Side-chain swaps in a minibinder against a Solidesulfovibrio peptidase-domain protein

The surface this binder covers is a patch of strands and loops, with nonpolar side chains bordered by polar and charged ones. It belongs to a peptidase S24/S26A/S26B/S26C domain-containing protein from Solidesulfovibrio. All structures and binding effects here are predicted, not measured.

Target sequence: MPKPLPQNRLSSQPFSREVAVHAMNSLDPKTGTWTPTIMETIEIAESLTRPHLLVVRMEDSGMEPVIRRKAYVGLDCDDVTARSGEIYALSIPGEGLVIKQVERDSAGQRLRLVSASPRHAARSLAQGGHAYVVVGRVIWVIQDL

Starting binder, 79 residues: SAIEEGRALLREVQEAFERGPSGEEAERLQKRMIAFLRRNADVLRSPEQRQQLEKILDELDIDPSFAGNFRLMMRILIQ

Folding the sequences together gives this model.
């Protein structure tokens, strides 16, 4: 008698979800602000999703080795109050989307953008006249080592 | 209404950027923008309501970068 086939049924609920991945360097020519342009889609575990997840592909090396160029970076766009020591994505006029660790200066009035790479200096956002926005907090990174 | 709240917020933004806001003031305006979008997300899923906000942005001659980032966050948060 033949052996019964194993009954492996996948749950009707998916274990993964397909998400869009956006470029960081696309600008609106009229406003100079970041425009999220879809590059590709990837599948991620459902546990990595949340209501306002935004996924981008890392464009530079300023956060290496913490975040490598070409990494997939998950942003929680509901978490936009910049806290010292955390990593955020910011839309900065003329620059697109940038990902940096943030620190507040001693007066708490300015954000300093801190690179993880020792080759990159910290920079301060200019006081006043700038319309930057914190887009979201980096909550996960998917990368090759 | 969401549109009345949006207009009031955007007028404050207009006035602040005419004076040149401090970094702290600009950050508070950004937080209020995000709170406004979240509070009114259900209403703003209506394309007609979003179009009314777009008209207000054009009418008030808001700082182009702030207006662009307002539209960006509306796109991200209102889906």
């Amino acid at each position: 008698m033949p052996k019964p086939l194993p009954q492996n049924r996948l749950s009707s609920q998916p274990f993964s979800r397909e998400v869009a991945v956006h470029a960081m360097n696309s600008l609106d020519p009229k406003t100079g602000t970041w425009t999220p342009t879809i590059m590709e889609t990837i599948e991620i575990a459902e546990s990595l999703t949340r209501p306002h997840l935004l996924v981008v592909r890392m464009e530079d090396s300023g956060m290496e080795p913490v975040i490598r160029r070409k990494a997939y970076v998950g942003l929680d766009c509901d978490d936009v109050t910049a806290r010292s020591g955390e990593i955020y994505a910011l839309s900065i006029p003329g620059e697109g989307l940038v990902i940096k660790q943030v620190e507040r200066d001693s007066a708490g009035q300015r954000l300093r953008l801190v690179s993880a790479s020792p080759r990159h200096a910290a920079r301060s956002l200019a006081q006043g006249g700038h319309a930057y926005v914190v887009v979201g907090r980096v909550i996960w990174v998917i990368q090759d080592l | 209404s969401a549109i009345e709240e949006g207009r009031a917020l955007l007028r404050e933004v207009q006035e602040a950027f005419e004076r040149g806001p401090s970094g702290e003031e600009a950050e508070r305006l950004q937080k209020r923008m995000i709170a406004f979008l979240r509070r009114n997300a259900d209403v703003l899923r209506s394309p007609e309501q979003r179009q009314q906000l777009e008209k207000i942005l054009d009418e008030l001659d808001i700082d182009p970068s702030f207006a662009g980032n307002f539209r960006l966050m509306m796109r991200i948060l209102i889906q």

The binder meets the target mainly through helices 2 and 4. Each step makes swaps in the binder's incumbent, the best design so far, and is compared with it.

1. Loop residue Ser22 grazes target Gly128, and Leu72 in helix 4 rests on target Trp34 and Pro36. Is Ser22Asp + Leu72Ala predicted to bind less well than the incumbent? Yes, far less well. The pose shifts, with Asp22 only brushing the target. Ala72 keeps leucine's partners but probably buries less surface, though either swap could be responsible.

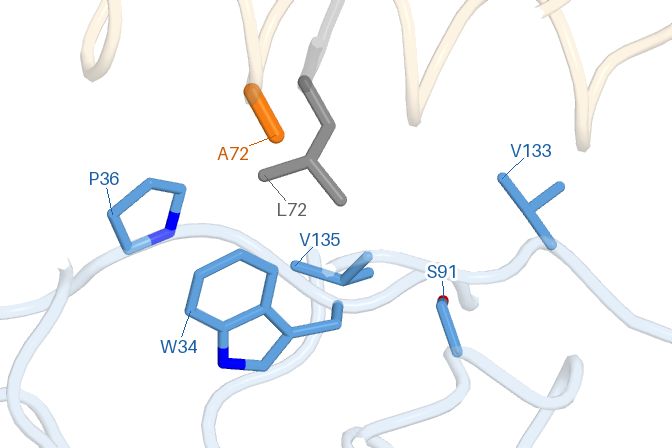
Leu72Ala near target Trp34 and Pro36, with the old side chain gray, the new one orange and target residues blue. Throughout, dashed lines are the polar contacts of just the one model drawn; the text follows the consensus of the predictions, so the two can differ.

2. Met73 in helix 4 lies against target Val133 and Val135. What is Met73Asn likely to do to binding? It likely enhances it, and this variant becomes the incumbent. The pose shifts and Asn73 hydrogen-bonds to target His52. Binder Lys31 leaves the like-charged target Arg104 and bonds to target Thr81, so the benefit may come from the whole reseating.

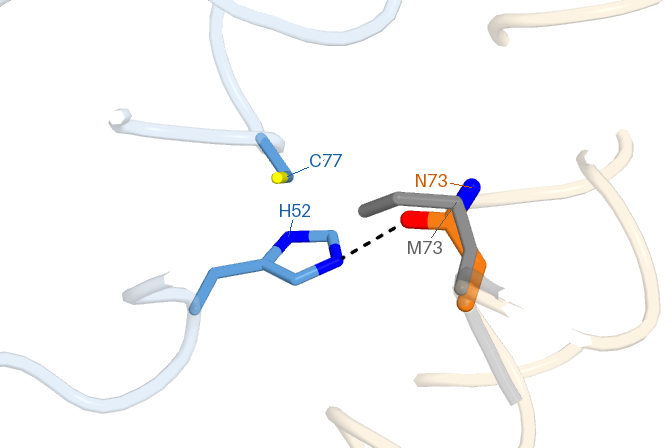
Met73Asn near target His52 and Cys77, with the old binder laid onto the new pose.

3. Gly23 in helix 2 skims target Gln127 and Gly128, while Pro64 in helix 4 touches target Thr31. How does Gly23Asn + Pro64Leu compare with the incumbent? It probably underperforms by a wide margin. Asn23 meets target Gln127 and hydrogen-bonds to target Tyr132, and Leu64 still touches Thr31. These contacts do not explain the drop; glycine and proline may help shape the backbone.

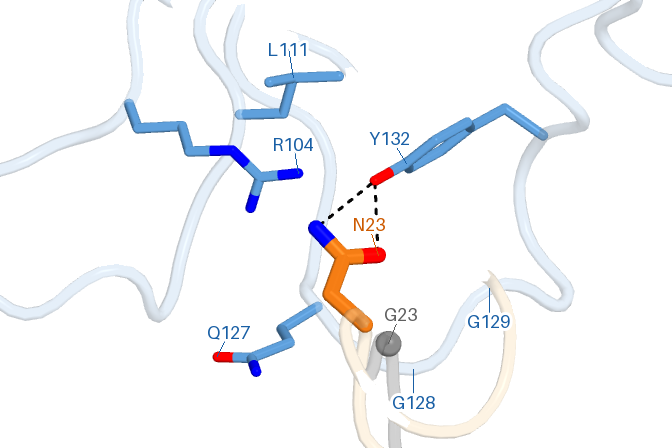
Gly23Asn near target Gln127, Gly128 and Tyr132.

4. In helix 4, Ser65 just reaches target Thr33, Pro93 and Val133, and Phe66 grazes that same valine. Is Ser65Leu + Phe66Trp likely to make the binder stickier? Yes, likely stickier, and both swaps carry forward. Leu65 nestles among target Thr33, Ser91, Pro93, Tyr132 and Val133, while Trp66 has no lasting contact. Leucine plausibly fills space that serine left empty, but this step cannot divide the credit.

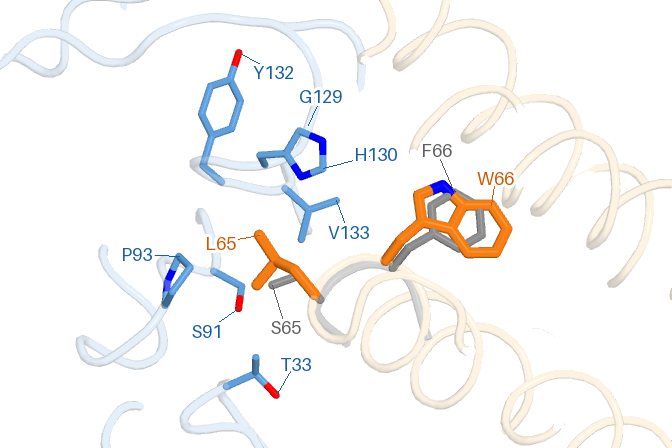
Ser65Leu + Phe66Trp near target Thr33, Pro93, Tyr132 and Val133.

5. Gln30 in helix 2 leans on target Val80 and hydrogen-bonds to the backbone of target Val134. Where is Gln30Tyr predicted to land relative to the incumbent? Far below it. No reliable pose emerges. A rigid ring may not fit where a slender amide reaches the strand's backbone.

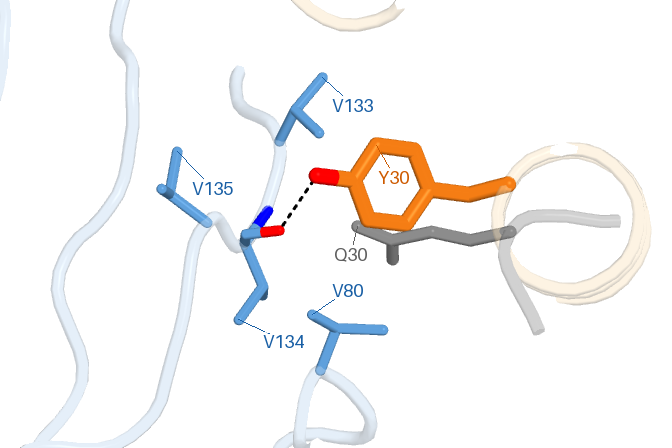
Gln30Tyr near target Val80 and Val134.

6. Loop residue Asp63 hydrogen-bonds to target His130. Does Asp63Ser leave predicted binding better or worse? Neither; it looks about equal, and the incumbent stays. Ser63 makes no steady contact, while binder Trp66 gains a hydrogen bond to the backbone of target Gly129. The original bond seems dispensable or replaceable.

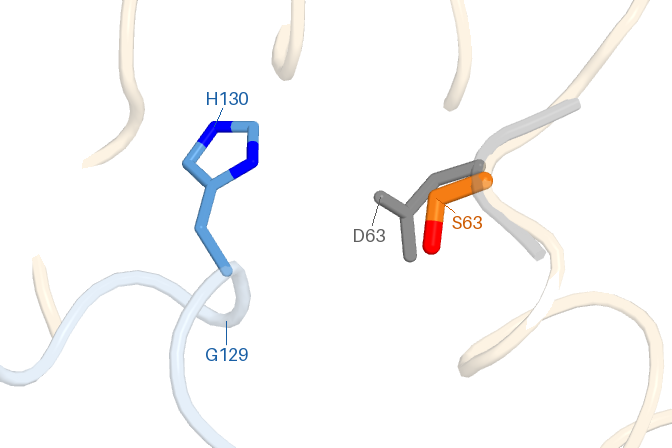
Asp63Ser near target Gly129 and His130.

7. Arg38 in helix 2 forms a salt bridge with target Asp78 and a hydrogen bond with target His52. Is Arg38His expected to bind less well than the incumbent? No, about as well, and it is not kept. His38 hydrogen-bonds to Asp78, suggesting that a polar partner can stand in for a full positive charge.

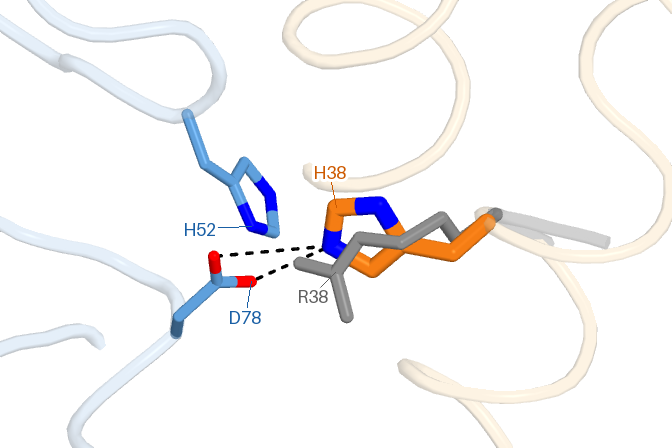
Arg38His near target His52 and Asp78.

8. Phe17 in helix 1 lies over target Gly129 and His130. What is Phe17Ile likely to do to binding? Likely very little, so the incumbent stands. Ile17 retains His130, and binder Pro21 picks up Gly129. This target loop apparently does not require an aromatic ring.

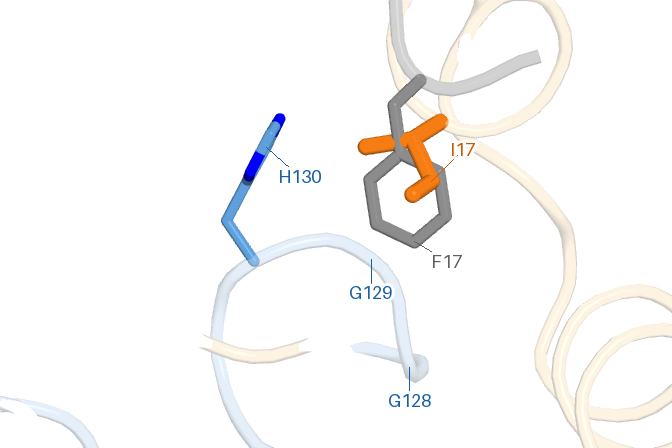
Phe17Ile near target Gly129 and His130.

9. Arg38 pairs with target Asp78 and His52, and Leu65 occupies the niche around target Pro93 and Tyr132. How does Arg38Asp + Leu65Val compare with the incumbent? It probably underperforms. Val65 keeps leucine's partners, but Asp38 loses the salt bridge and hardly reaches His52. Repulsion from Asp78 and a looser fit at position 65 are both possible causes.

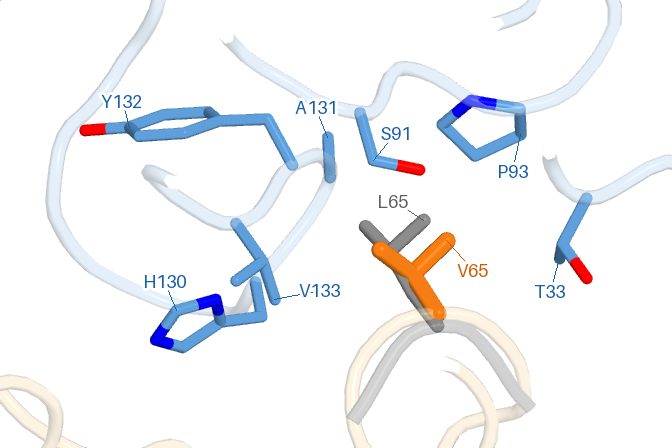
Leu65Val near target Pro93, Tyr132 and Val133.

10. Phe17 covers target Gly129 and His130, and Glu27 in helix 2 forms a salt bridge with target Arg104. Is Phe17Lys + Glu27Met likely to make the binder stickier? No, likely much less sticky. The binder adopts a different pose, with Lys17 making no steady contact and Met27 on target Ile38 and Thr41. Losing a nonpolar contact and a charge pair together may unseat it.

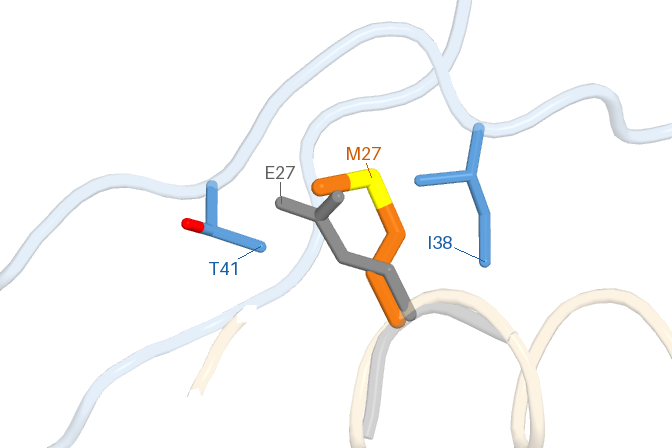
Glu27Met near target Ile38 and Thr41, with the old binder laid onto the new pose.

11. Leu72 now sits against target Trp34, Pro36 and Leu54. Where is Leu72Glu predicted to land relative to the incumbent? Far below it. The variant has no dependable pose. Burying a carboxylate among these nonpolar residues would probably strip away its water with little in return.

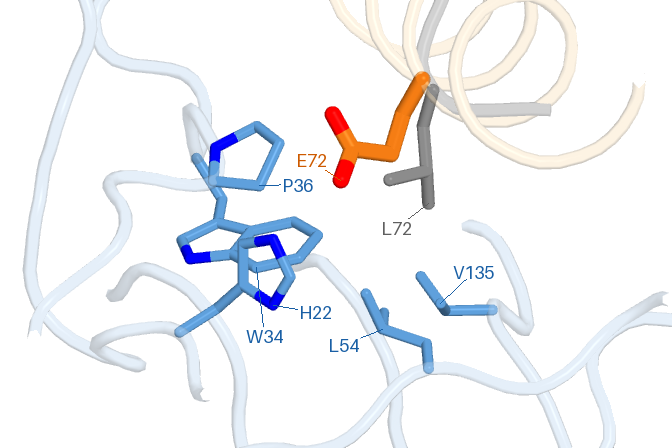
Leu72Glu near target Trp34, Pro36 and Leu54, with the variant laid onto the earlier design's pose.

12. Lys31 in helix 2 hydrogen-bonds to target Thr81, as Asn73 does to target His52. Does Lys31Ile + Asn73Leu leave predicted binding better or worse? Worse. Ile31 only skims target Val80 and Thr81, Leu73 grazes target Cys77, and binder Arg38 loses its salt bridge and hydrogen bond. Polar contacts seem to be traded for little packing, though neither swap is isolated.

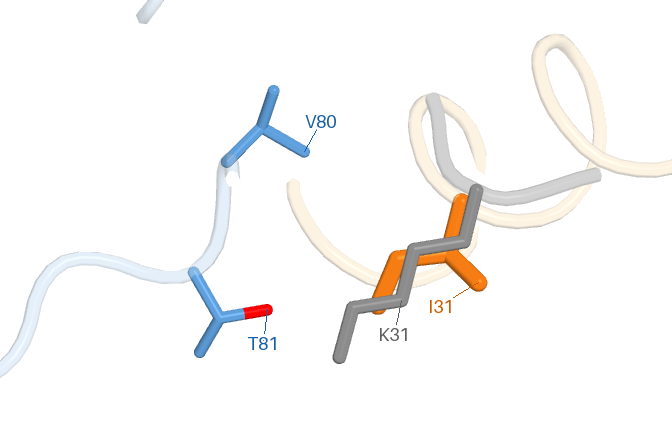
Lys31Ile near target Val80 and Thr81.

13. Phe17 again starts on target Gly129 and His130, with Glu27 paired to target Arg104. Is Phe17Val + Glu27Ala expected to bind less well than the incumbent? No, about as well, and the incumbent remains. Val17 touches Gly129, and Ala27 settles against target Val80 and Thr81. The salt bridge thus looks optional, so its loss alone is unlikely to explain step 10.

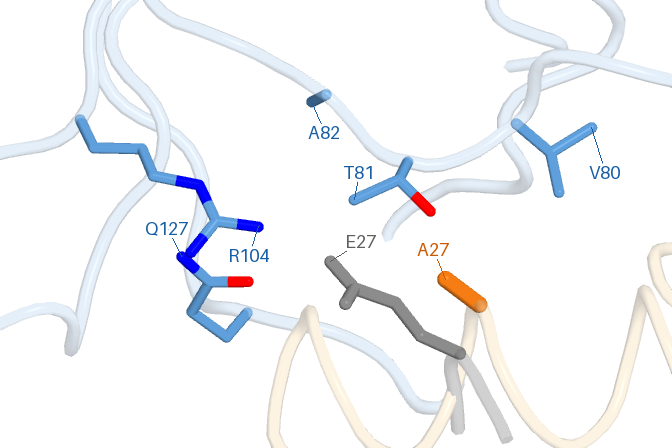
Glu27Ala near target Val80, Thr81 and Arg104.

14. Gln30 contacts target Val80 and the backbone of target Val134, while Leu72 meets target Trp34, Pro36 and Leu54. What is Gln30Phe + Leu72Tyr likely to do to binding? It likely diminishes it greatly. No trustworthy pose is found. Given step 5, a ring at position 30 could suffice to cause this, which leaves the effect of Tyr72 uncertain.

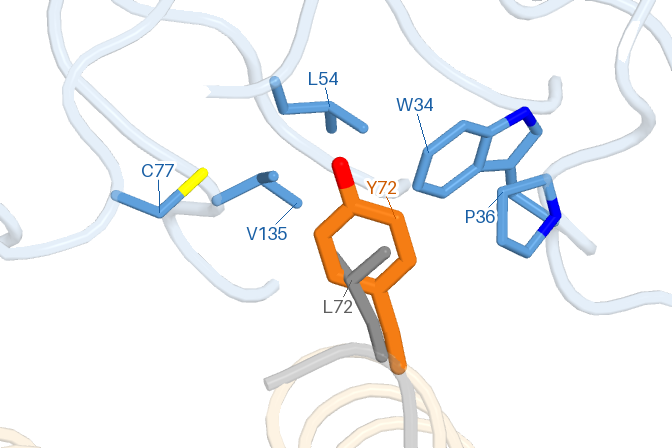
Leu72Tyr near target Trp34, Pro36 and Leu54, with the variant laid onto the earlier design's pose.

15. Leu65 contacts target Thr33, Ser91, Pro93, Tyr132 and Val133. How does Leu65Val alone compare with the incumbent? It probably underperforms. Val65 keeps these partners except Tyr132, which suggests that leucine's longer reach fills the niche better. This supports a role for leucine in step 4 and means step 9 cannot simply be blamed on Asp38.

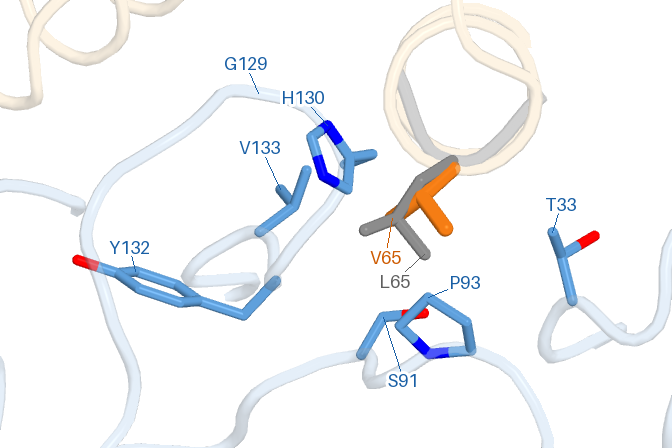
Leu65Val near target Thr33, Pro93 and Tyr132.

16. Loop residue Gly20 has no regular target partner, and Asn69 in helix 4 touches target Val133. Is Gly20Lys + Asn69Lys likely to make the binder stickier? No, likely less sticky. Lys20 stays unengaged, while Lys69 lies along target Val133 and Val135 and hydrogen-bonds to the backbones of target Cys77 and Val135. Binder Arg38 and Asn73 lose their bonds to target His52. Burying a charge or removing a loop glycine may outweigh the new contacts.

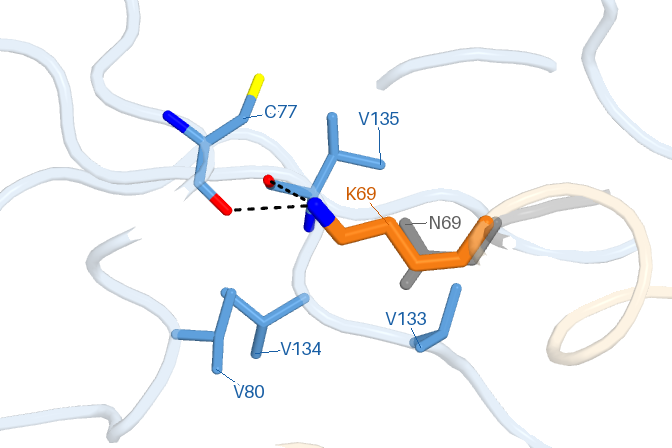
Asn69Lys near target Cys77, Val133 and Val135.

17. Leu77 in helix 4 rests on target His52. Where is Leu77Phe predicted to land relative to the incumbent? On par, so leucine stays. Phe77 also reaches target Cys77 and Asp78, but binder Arg38 and Asn73 lose their hydrogen bonds to His52. The gains and losses may roughly cancel.

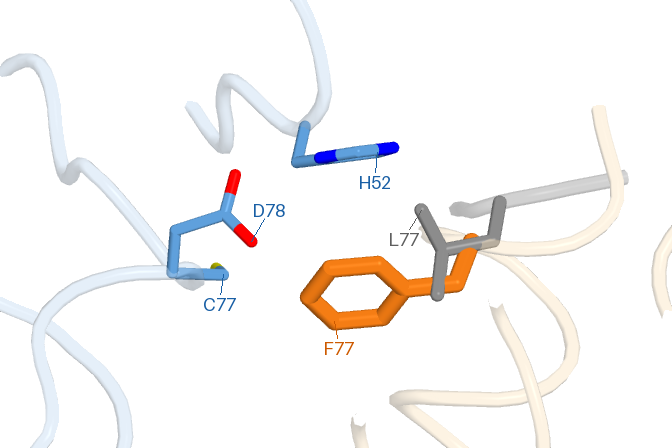
Leu77Phe near target His52, Cys77 and Asp78.

The best design overall comes from step 4 and carries Met73Asn + Ser65Leu + Phe66Trp. It is predicted to bind far better than the starting binder, and its interface is modelled with confidence.

Final binder: SAIEEGRALLREVQEAFERGPSGEEAERLQKRMIAFLRRNADVLRSPEQRQQLEKILDELDIDPLWAGNFRLNMRILIQ

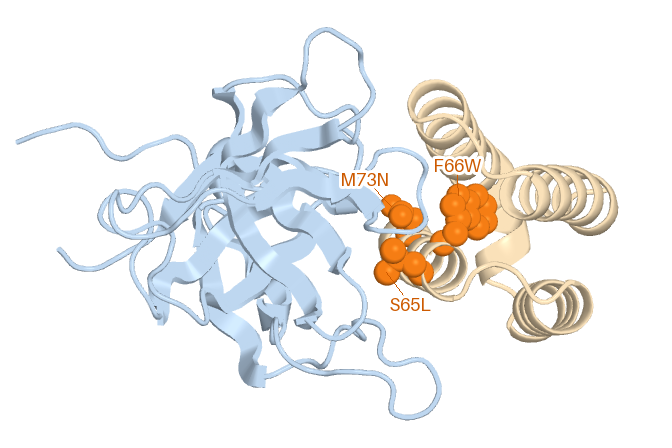
The final complex, with the target pale blue, the binder pale orange and side chains that differ from the start as orange spheres.

For this target, the predictions favor a helix 4 that supplies nonpolar side chains of fitting size: Leu65 in the niche by target Pro93 and Tyr132, and Leu72 against target Trp34, Pro36 and Leu54. Binder Arg75, Ile76 and Leu77 extend that face toward target Pro36 and His52, though the first two are untested. Polar residues are favored nearby, with Gln30 reaching the backbone of target Val134, Asn73 preferred to methionine, and arginine or histidine at position 38 facing target Asp78.

Position 17 appears to accept smaller nonpolar residues and position 77 a phenylalanine, while the polar contacts of Glu27 and Asp63 look replaceable. The predictions argue most clearly against an aromatic ring at position 30, a negative charge at 72 and shortening Leu65 to valine. Replacing Gly20, Gly23 or Pro64, or putting lysine at 17 or 69, also calls for caution, although that evidence comes only from paired swaps.